The target is a DUF2250 domain-containing protein from Thermococci.

Target sequence: MAKSPKLMALLKLIDDLGENAYWPQIVNKANNYGLKFIELRPLLEYALKKGYVREEGEIYVINVKIKR

Starting nanobody, numbered sequentially along the chain: QVQLVESGGGLVQAGGSLRLSCAASGSTLSSYQIGWYRQAPGKQRDFLAVISSSGITGYADSVKGRFTISRDNAKNTAYLQMNSLKVEDTAVYYCAAHKGPSLTESYWGQGTQVTVSS

Predicted structure:
Amino acid sequence: MAKSPKLMALLKLIDDLGENAYWPQIVNKANNYGLKFIELRPLLEYALKKGYVREEGEIYVINVKIKR
Amino acid sequence: QVQLVESGGGLVQAGGSLRLSCAASGSTLSSYQIGWYRQAPGKQRDFLAVISSSGITGYADSVKGRFTISRDNAKNTAYLQMNSLKVEDTAVYYCAAHKGPSLTESYWGQGTQVTVSS
């Protein structure tokens, strides 16, 4: 099953932020990727649970390839 | 365990400014991410602003450019500077401290009322 458009948007946002992928920066940029604030935590928790993203200190890091 | 107390709320005319404070006790705020939220009667609690332990800030679109979150770890206090206030900003304002894996530990203040008159 392909990843949802919203999940893909979040993964792309995190990848674009790179070493700046702090939660506040994800919040700041979310609208530019078509993501509402209320959607962010559930999507991020799902991505963490599935291993698409991991936590390193205060930042989030992509574990999968992101098609640009 | 951290206890949070908001202050600085009150009555202000539209176009005015207020500065809210969030004073912490029981533990230092330095390792917490701090958020400001508000809730108007009959509405869900809205996110406004967040500041990481290292000082990175984020804002809801509705308040960008008008509100500024800051922290002073030496005073164990966080702030919300609110400028260009509108009647629609009338609400109870809450601060929260977040910590732990995925920021799941949360501690909330009791709230402070902000009323903006036209």

All structures and binding effects here are computed estimates that only experiments could confirm.

## Trial 1

With Q33R+S53Y+S54G, predicted affinity for the target falls sharply. The binder's Q33, in CDR1, originally rests against target W23, while S53 and S54 in CDR2 hydrogen-bond to target E58. The swaps remove both small hydroxyl side chains and put a positive charge at 33. The variant cannot be placed reliably, so its contacts are unknown.

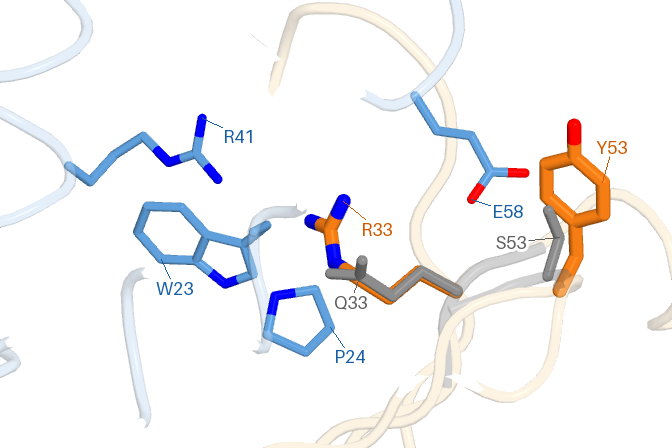
Q33R and S53Y laid onto the earlier pose near target W23, P24, R41 and E58, with old side chains gray, new ones orange and target residues blue. Here and below, any dashes link polar atoms that lie close in one sampled model; the text goes by what most predictions agree on, which may be fewer bonds.

## Trial 2

The Q33W+S54Y variant shows much poorer predicted binding than the starting design. Large aromatic rings replace the glutamine beside target W23 and the serine bonded to target E58. They may be too bulky, but no dependable model of the complex emerges to show it.

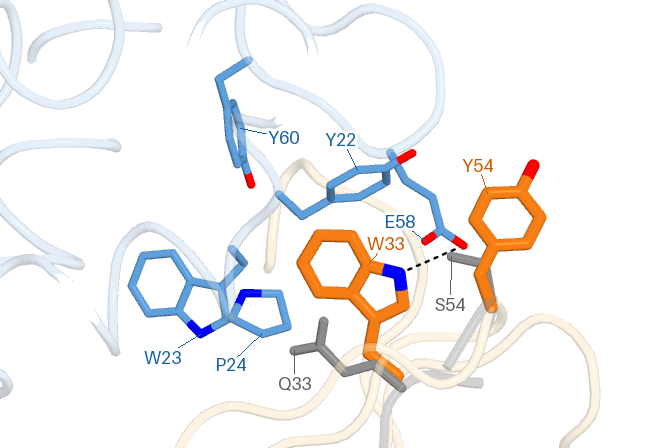
Q33W and S54Y with target Y22, W23, P24, E58 and Y60.

## Trial 3

The complex with V50P+S54V+I56L, all in CDR2, is predicted to be far less tight than the starting one. Proline keeps valine's contacts with target W23 and P24, but V54 cannot offer a hydroxyl to target E58 and lies against target Y22 instead. L56 retains target Y22 and Q25 while losing P24. The framework contacts shift too: binder F47 trades target V27 for W23, and binder A60 meets target F37.

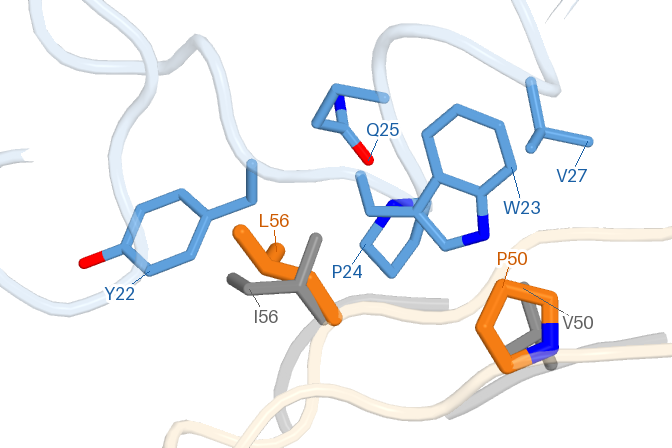
I56L and V50P with target Y22, W23, P24, Q25 and V27.

## Trial 4

In the modelling, V50T+S52G appears to compromise binding severely. Both original residues lie against target P24, and V50 also meets target W23. Threonine brings a polar group to this nonpolar patch and glycine removes a side chain. Either could hurt, though the variant's position is too uncertain to tell.

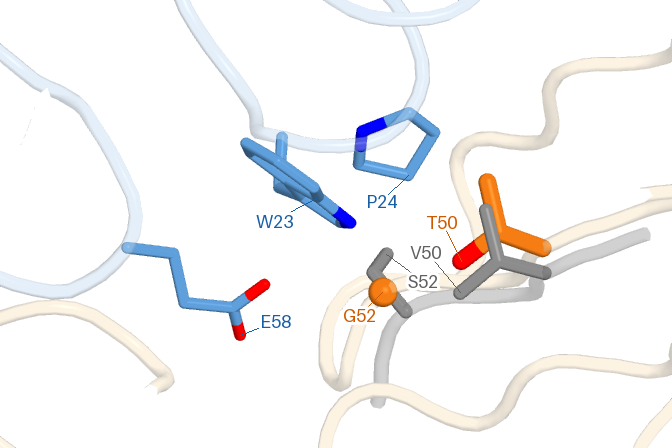
V50T and S52G with target W23, P24 and E58.

## Trial 5

Set against the starting design, S53G+G100L+S106D has superior predicted binding. In CDR3, where S106 made no lasting contact, D106 forms a salt bridge with target R41. L100 only grazes target E55, and G53 gives up serine's hydrogen bond to target E58. The new charge pair is a plausible source of the gain, although no swap is tested alone. All three carry forward into the best design so far.

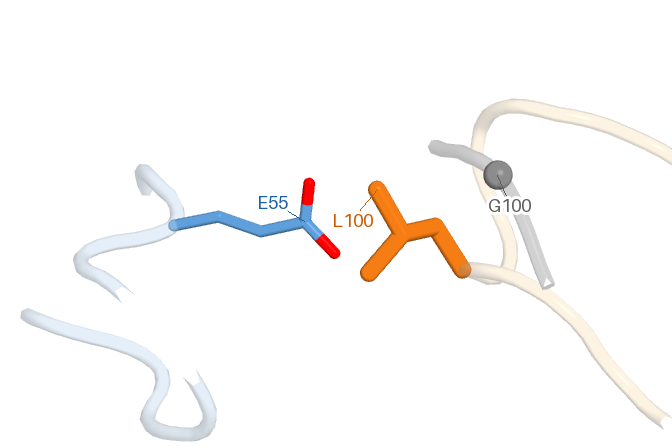
G100L near target E55, with the old binder laid onto the new pose.

## Trial 6

With G58N, affinity will probably drop steeply. The binder's G58, in CDR2, sits in light contact with P24 and N28 on a target helix. The variant yields no trustworthy structure, but this lone swap suggests either that there is little room for a side chain or that the backbone needs glycine's flexibility.

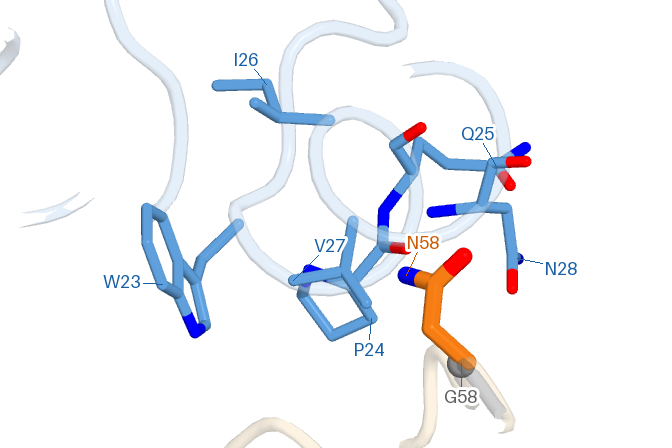
G58N laid onto the earlier pose beside target W23 through N28.

## Trial 7

The S52A variant shows much poorer computed binding. In the best design so far, S52 both touches target P24 and hydrogen-bonds to target E58. Alanine keeps the first contact and loses the second. Since the side chains differ only by a hydroxyl, that bond to the acidic target residue is probably important.

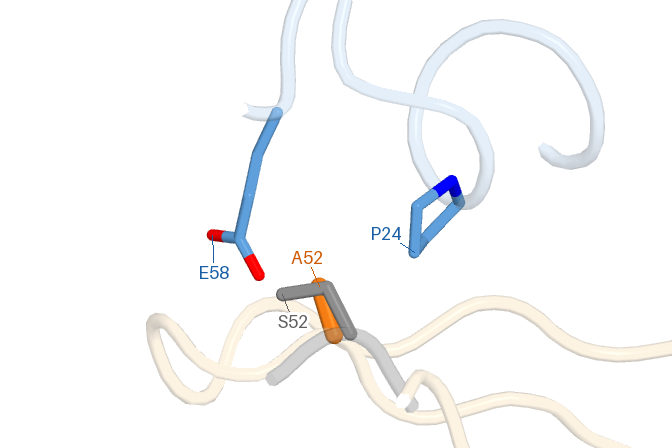
S52A with target P24 and E58.

## Trial 8

The I51N+I56L complex is predicted to be far less tight than that of the best design so far. Binder I51 only brushes target P24, whereas I56 lies across target Y22, P24 and Q25. A polar residue at 51 might unsettle the nanobody's own core, and leucine changes the branching at 56. With no reliable placement, the causes cannot be separated.

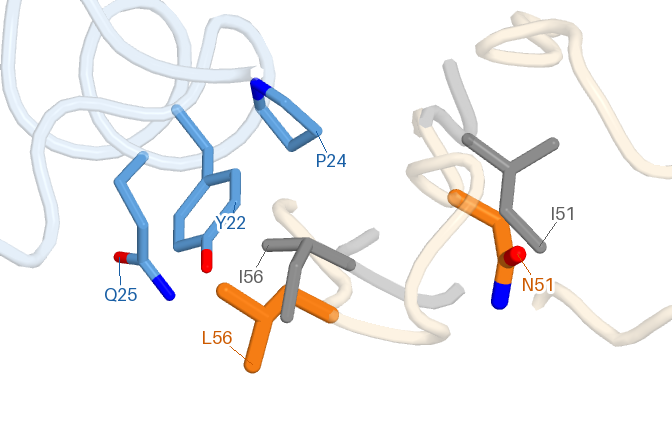
I56L and I51N with target Y22, P24 and Q25.

## Trial 9

By the calculations, G53S+S54G appears to compromise binding. The restored S53 regains its hydrogen bond to target E58. However, S54 bonded to that glutamate through both backbone and side chain, and G54 makes no persistent contact. Serine seems more useful at 54 than at 53.

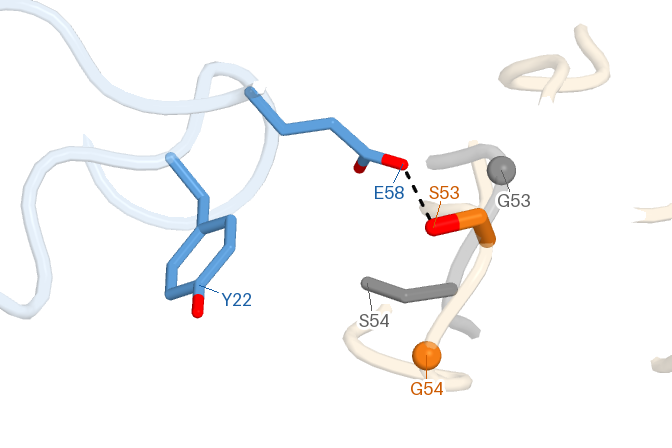
S54G and G53S with target Y22 and E58.

## Trial 10

Compared with the best design so far, V50L+S52N has inferior predicted binding. L50 still meets target W23 and P24, and N52 preserves both the P24 contact and the hydrogen bond to target E58. Elsewhere, binder L100 reaches target W23, but binder S54 loses its backbone bond to E58. The larger side chains may nudge CDR2 out of its best alignment.

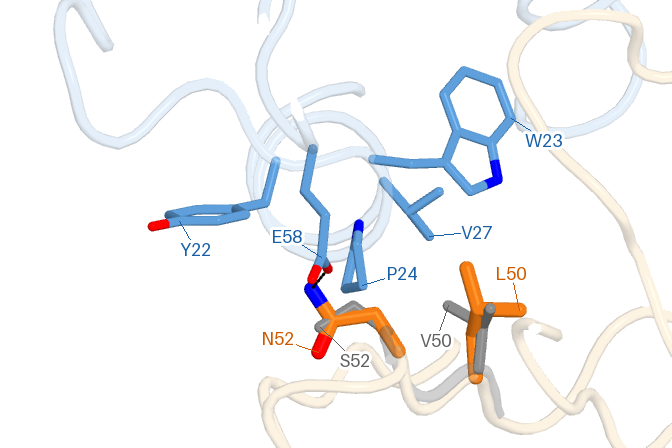
V50L and S52N with target Y22, W23, P24, V27 and E58.

## Trial 11

With G58S+D106I, expected affinity decreases greatly. Serine adds a side chain close to target P24 and N28, and isoleucine removes the charge that paired with target R41. Both are plausible liabilities, but the modelling settles on no clear arrangement.

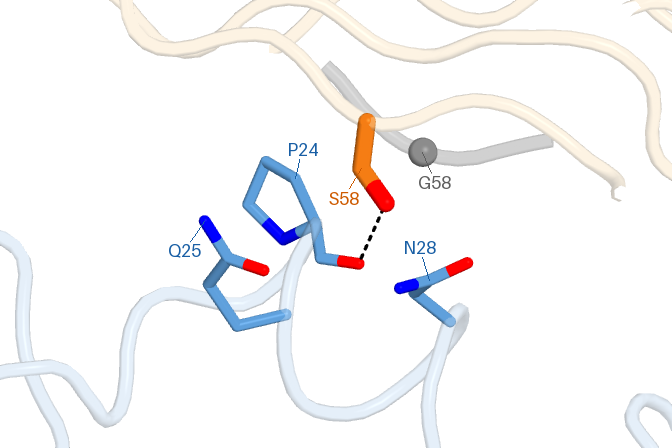
G58S with target P24, Q25 and N28.

## Trial 12

The I56V+H98F variant shows better predicted binding. The smaller V56 keeps isoleucine's contacts with target Y22, P24 and Q25. In CDR3, H98 had no consistent partner, whereas F98 settles against target W23. A nonpolar ring suits tryptophan's broad face and may explain the gain, though valine could contribute. Both swaps join the best design so far.

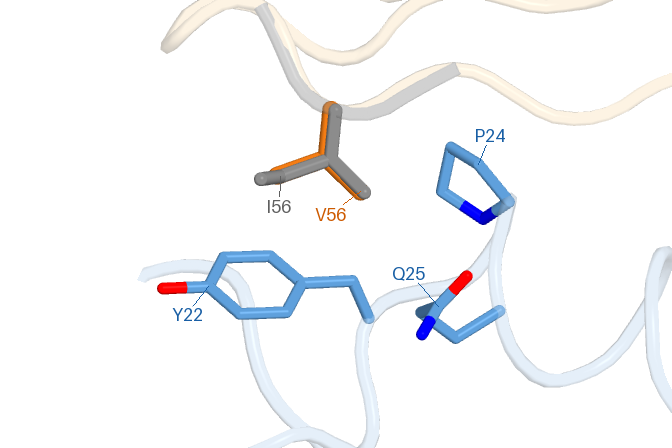
I56V with target Y22, P24 and Q25.

## Trial 13

The complex with I51W+G53N+T57L is computed to be much less tight. Before the swaps, I51 lightly touches target P24, and the backbones of G53 and T57 hydrogen-bond to target E58 and N28 respectively. Backbone bonds depend on loop shape, which larger side chains could disturb, but no credible structure is available to check this.

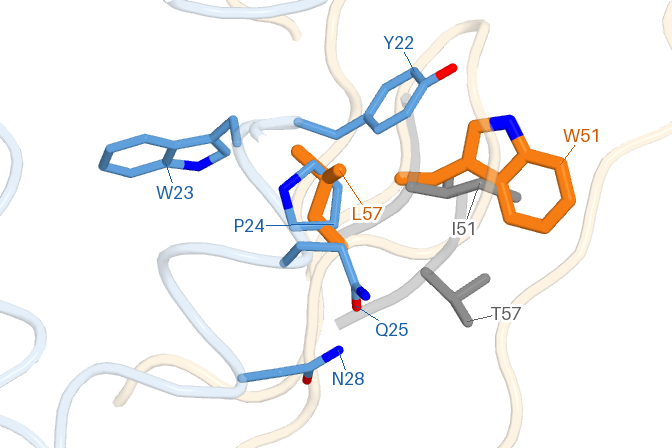
T57L and I51W laid onto the earlier pose near target Y22, W23, P24, Q25 and N28.

## Trial 14

In the prediction, G53Y+F98V+D106W appears to weaken binding greatly. Y53 keeps the backbone bond to target E58 and leans against that residue. V98 no longer reaches target W23, and W106 touches target R41 without the salt bridge. Losing the aromatic contact and the charge pair probably outweighs the added surface.

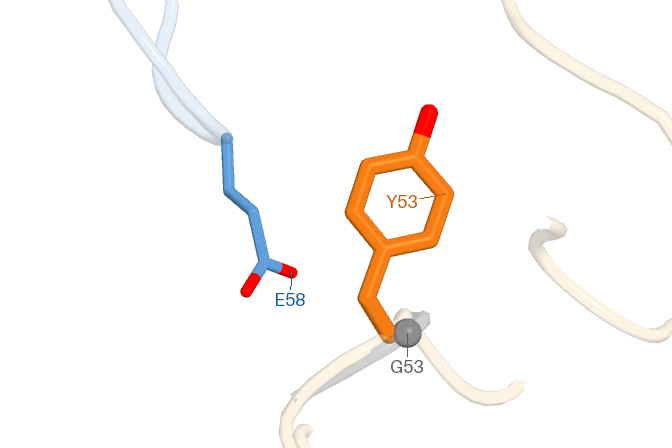
G53Y with target E58.

## Trial 15

Set against the best design so far, L103P has superior modelled binding. In CDR3, L103 contacted target R41 and E45 and made a backbone hydrogen bond to R41, whereas proline scarcely touches R41. The rest of the loop takes over: binder K99 and P101 gain backbone bonds to that arginine and L100 moves against it, while P101 leaves target E55. Proline restricts the backbone, so it may favor a loop shape that holds R41 better. The swap is kept.

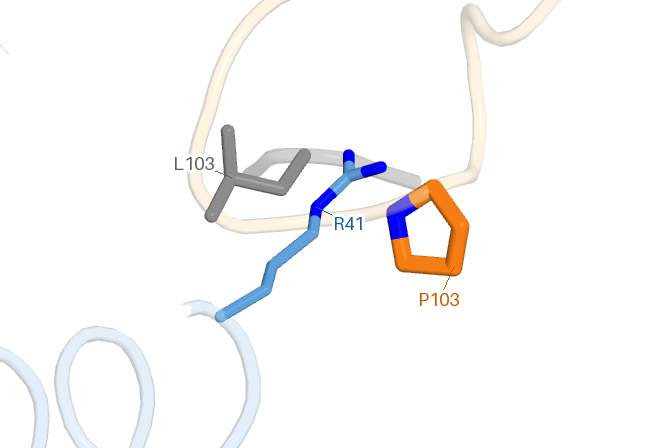
L103P near target R41, with the old binder laid onto the new pose.

## Trial 16

With Q33V, affinity will probably fall a long way. Valine touches target P24 instead of W23, and the effects spread: binder V50 also loses W23, while binder G53 and K99 lose their backbone bonds to target E58 and R41. Glutamine's length and shape may help seat the neighboring loops, a role the short, branched valine seems unable to fill.

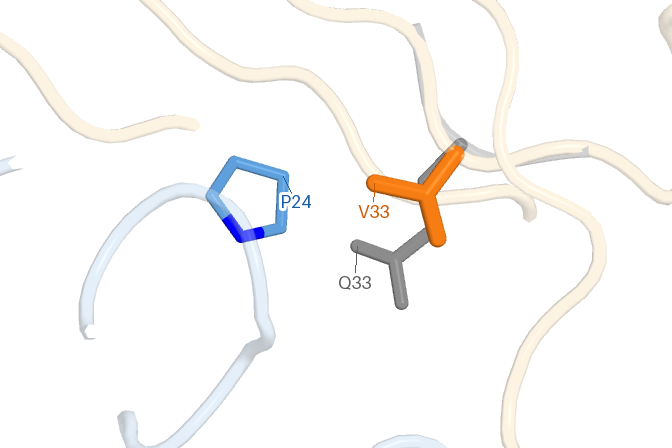
Q33V near target P24, with the old binder laid onto the new pose.

## Trial 17

The G53W+G58A variant shows far poorer predicted binding. W53 lies against target E58 and hydrogen-bonds to it, though no longer through the backbone. A58 presses on target P24, V27 and N28, and neighboring binder Y59 loses its backbone bond to N28. Even a methyl group may hold this stretch away from the helix, although the tryptophan could share the blame.

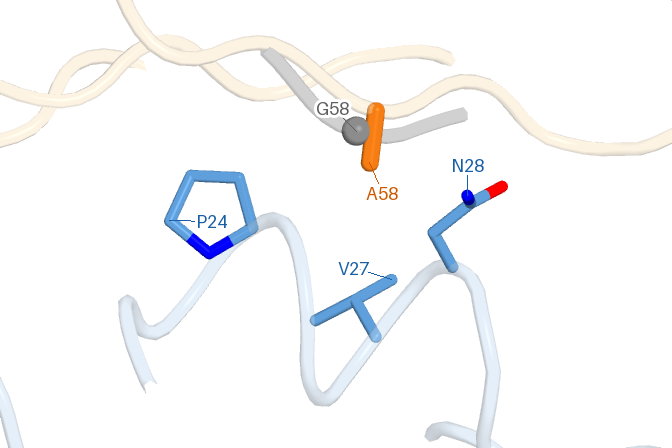
G58A with target P24, V27 and N28.

## Trial 18

The V50I+S52L+S54N complex is expected to be much less tight than that of the best design so far. Isoleucine enlarges a residue already fitted against target W23, P24 and V27, while the other swaps replace the serines bonded to target E58. Crowding and lost hydrogen bonds are both possible, but the predicted placement is too doubtful to interpret.

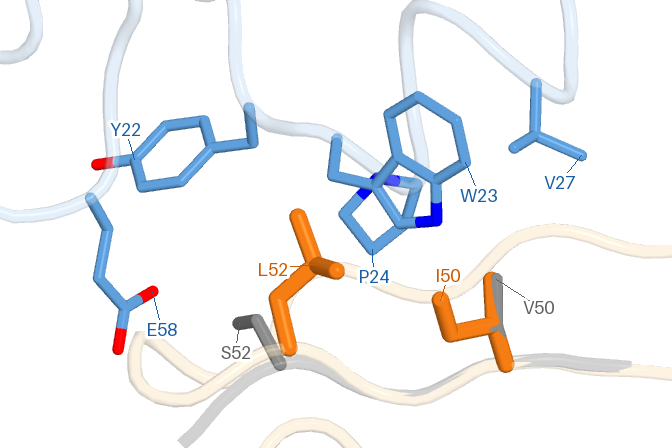
V50I and S52L laid onto the earlier pose near target Y22, W23, P24, V27 and E58.

## Trial 19

In the modelling, S52V+S54T+P101V appears to compromise binding heavily. T54 preserves serine's bonds to target E58, but V52 can only rest against E58 and P24, losing the hydrogen bond as alanine did. In CDR3, V101 exchanges contacts with target E45 and L48 for E55, and both it and binder S102 lose backbone bonds to target R41. Damage in either loop could account for the decline.

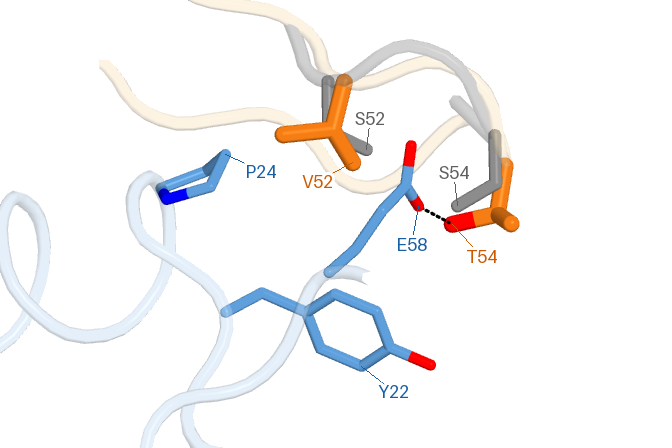
S52V and S54T with target Y22, P24 and E58.

## The final design

The best design overall comes from trial 15 and carries S53G+I56V+H98F+G100L+L103P+S106D. Its interface is modelled with confidence, and its predicted binding is far better than that of the starting nanobody.

Final sequence: QVQLVESGGGLVQAGGSLRLSCAASGSTLSSYQIGWYRQAPGKQRDFLAVISGSGVTGYADSVKGRFTISRDNAKNTAYLQMNSLKVEDTAVYYCAAFKLPSPTEDYWGQGTQVTVSS

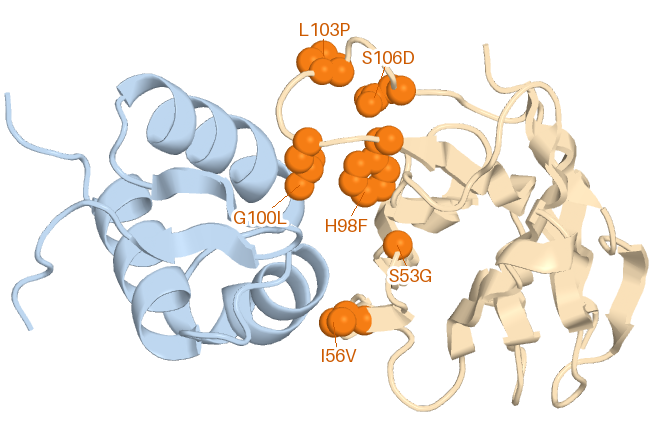
The whole final complex, with the target pale blue, the binder pale orange and side chains that differ from the start as orange spheres.

Around target W23 and P24, the predictions favor a close, mostly nonpolar fit from binder V50, V56, F98 and L100, with glutamine retained at 33. The binder's framework aromatics Y37 and F47 cover target F37. Glycine is preferred at binder position 58, perhaps because it lets the backbones of T57 and Y59 approach target N28.

At target E58, they favor small hydrogen-bond donors: serines at binder positions 52 and 54, with glycine between them. At target R41, they favor an aspartate at 106 and a CDR3 that offers backbone bonds from K99, P101 and S102, apparently helped by proline at 103.

The changes to avoid, on these predictions, are removing the hydrogen-bond donor at 52, adding a side chain at 58 and replacing Q33. Bulky residues at 53 and 54 and loss of the charge at 106 also look unfavorable, though they were tried only alongside other swaps.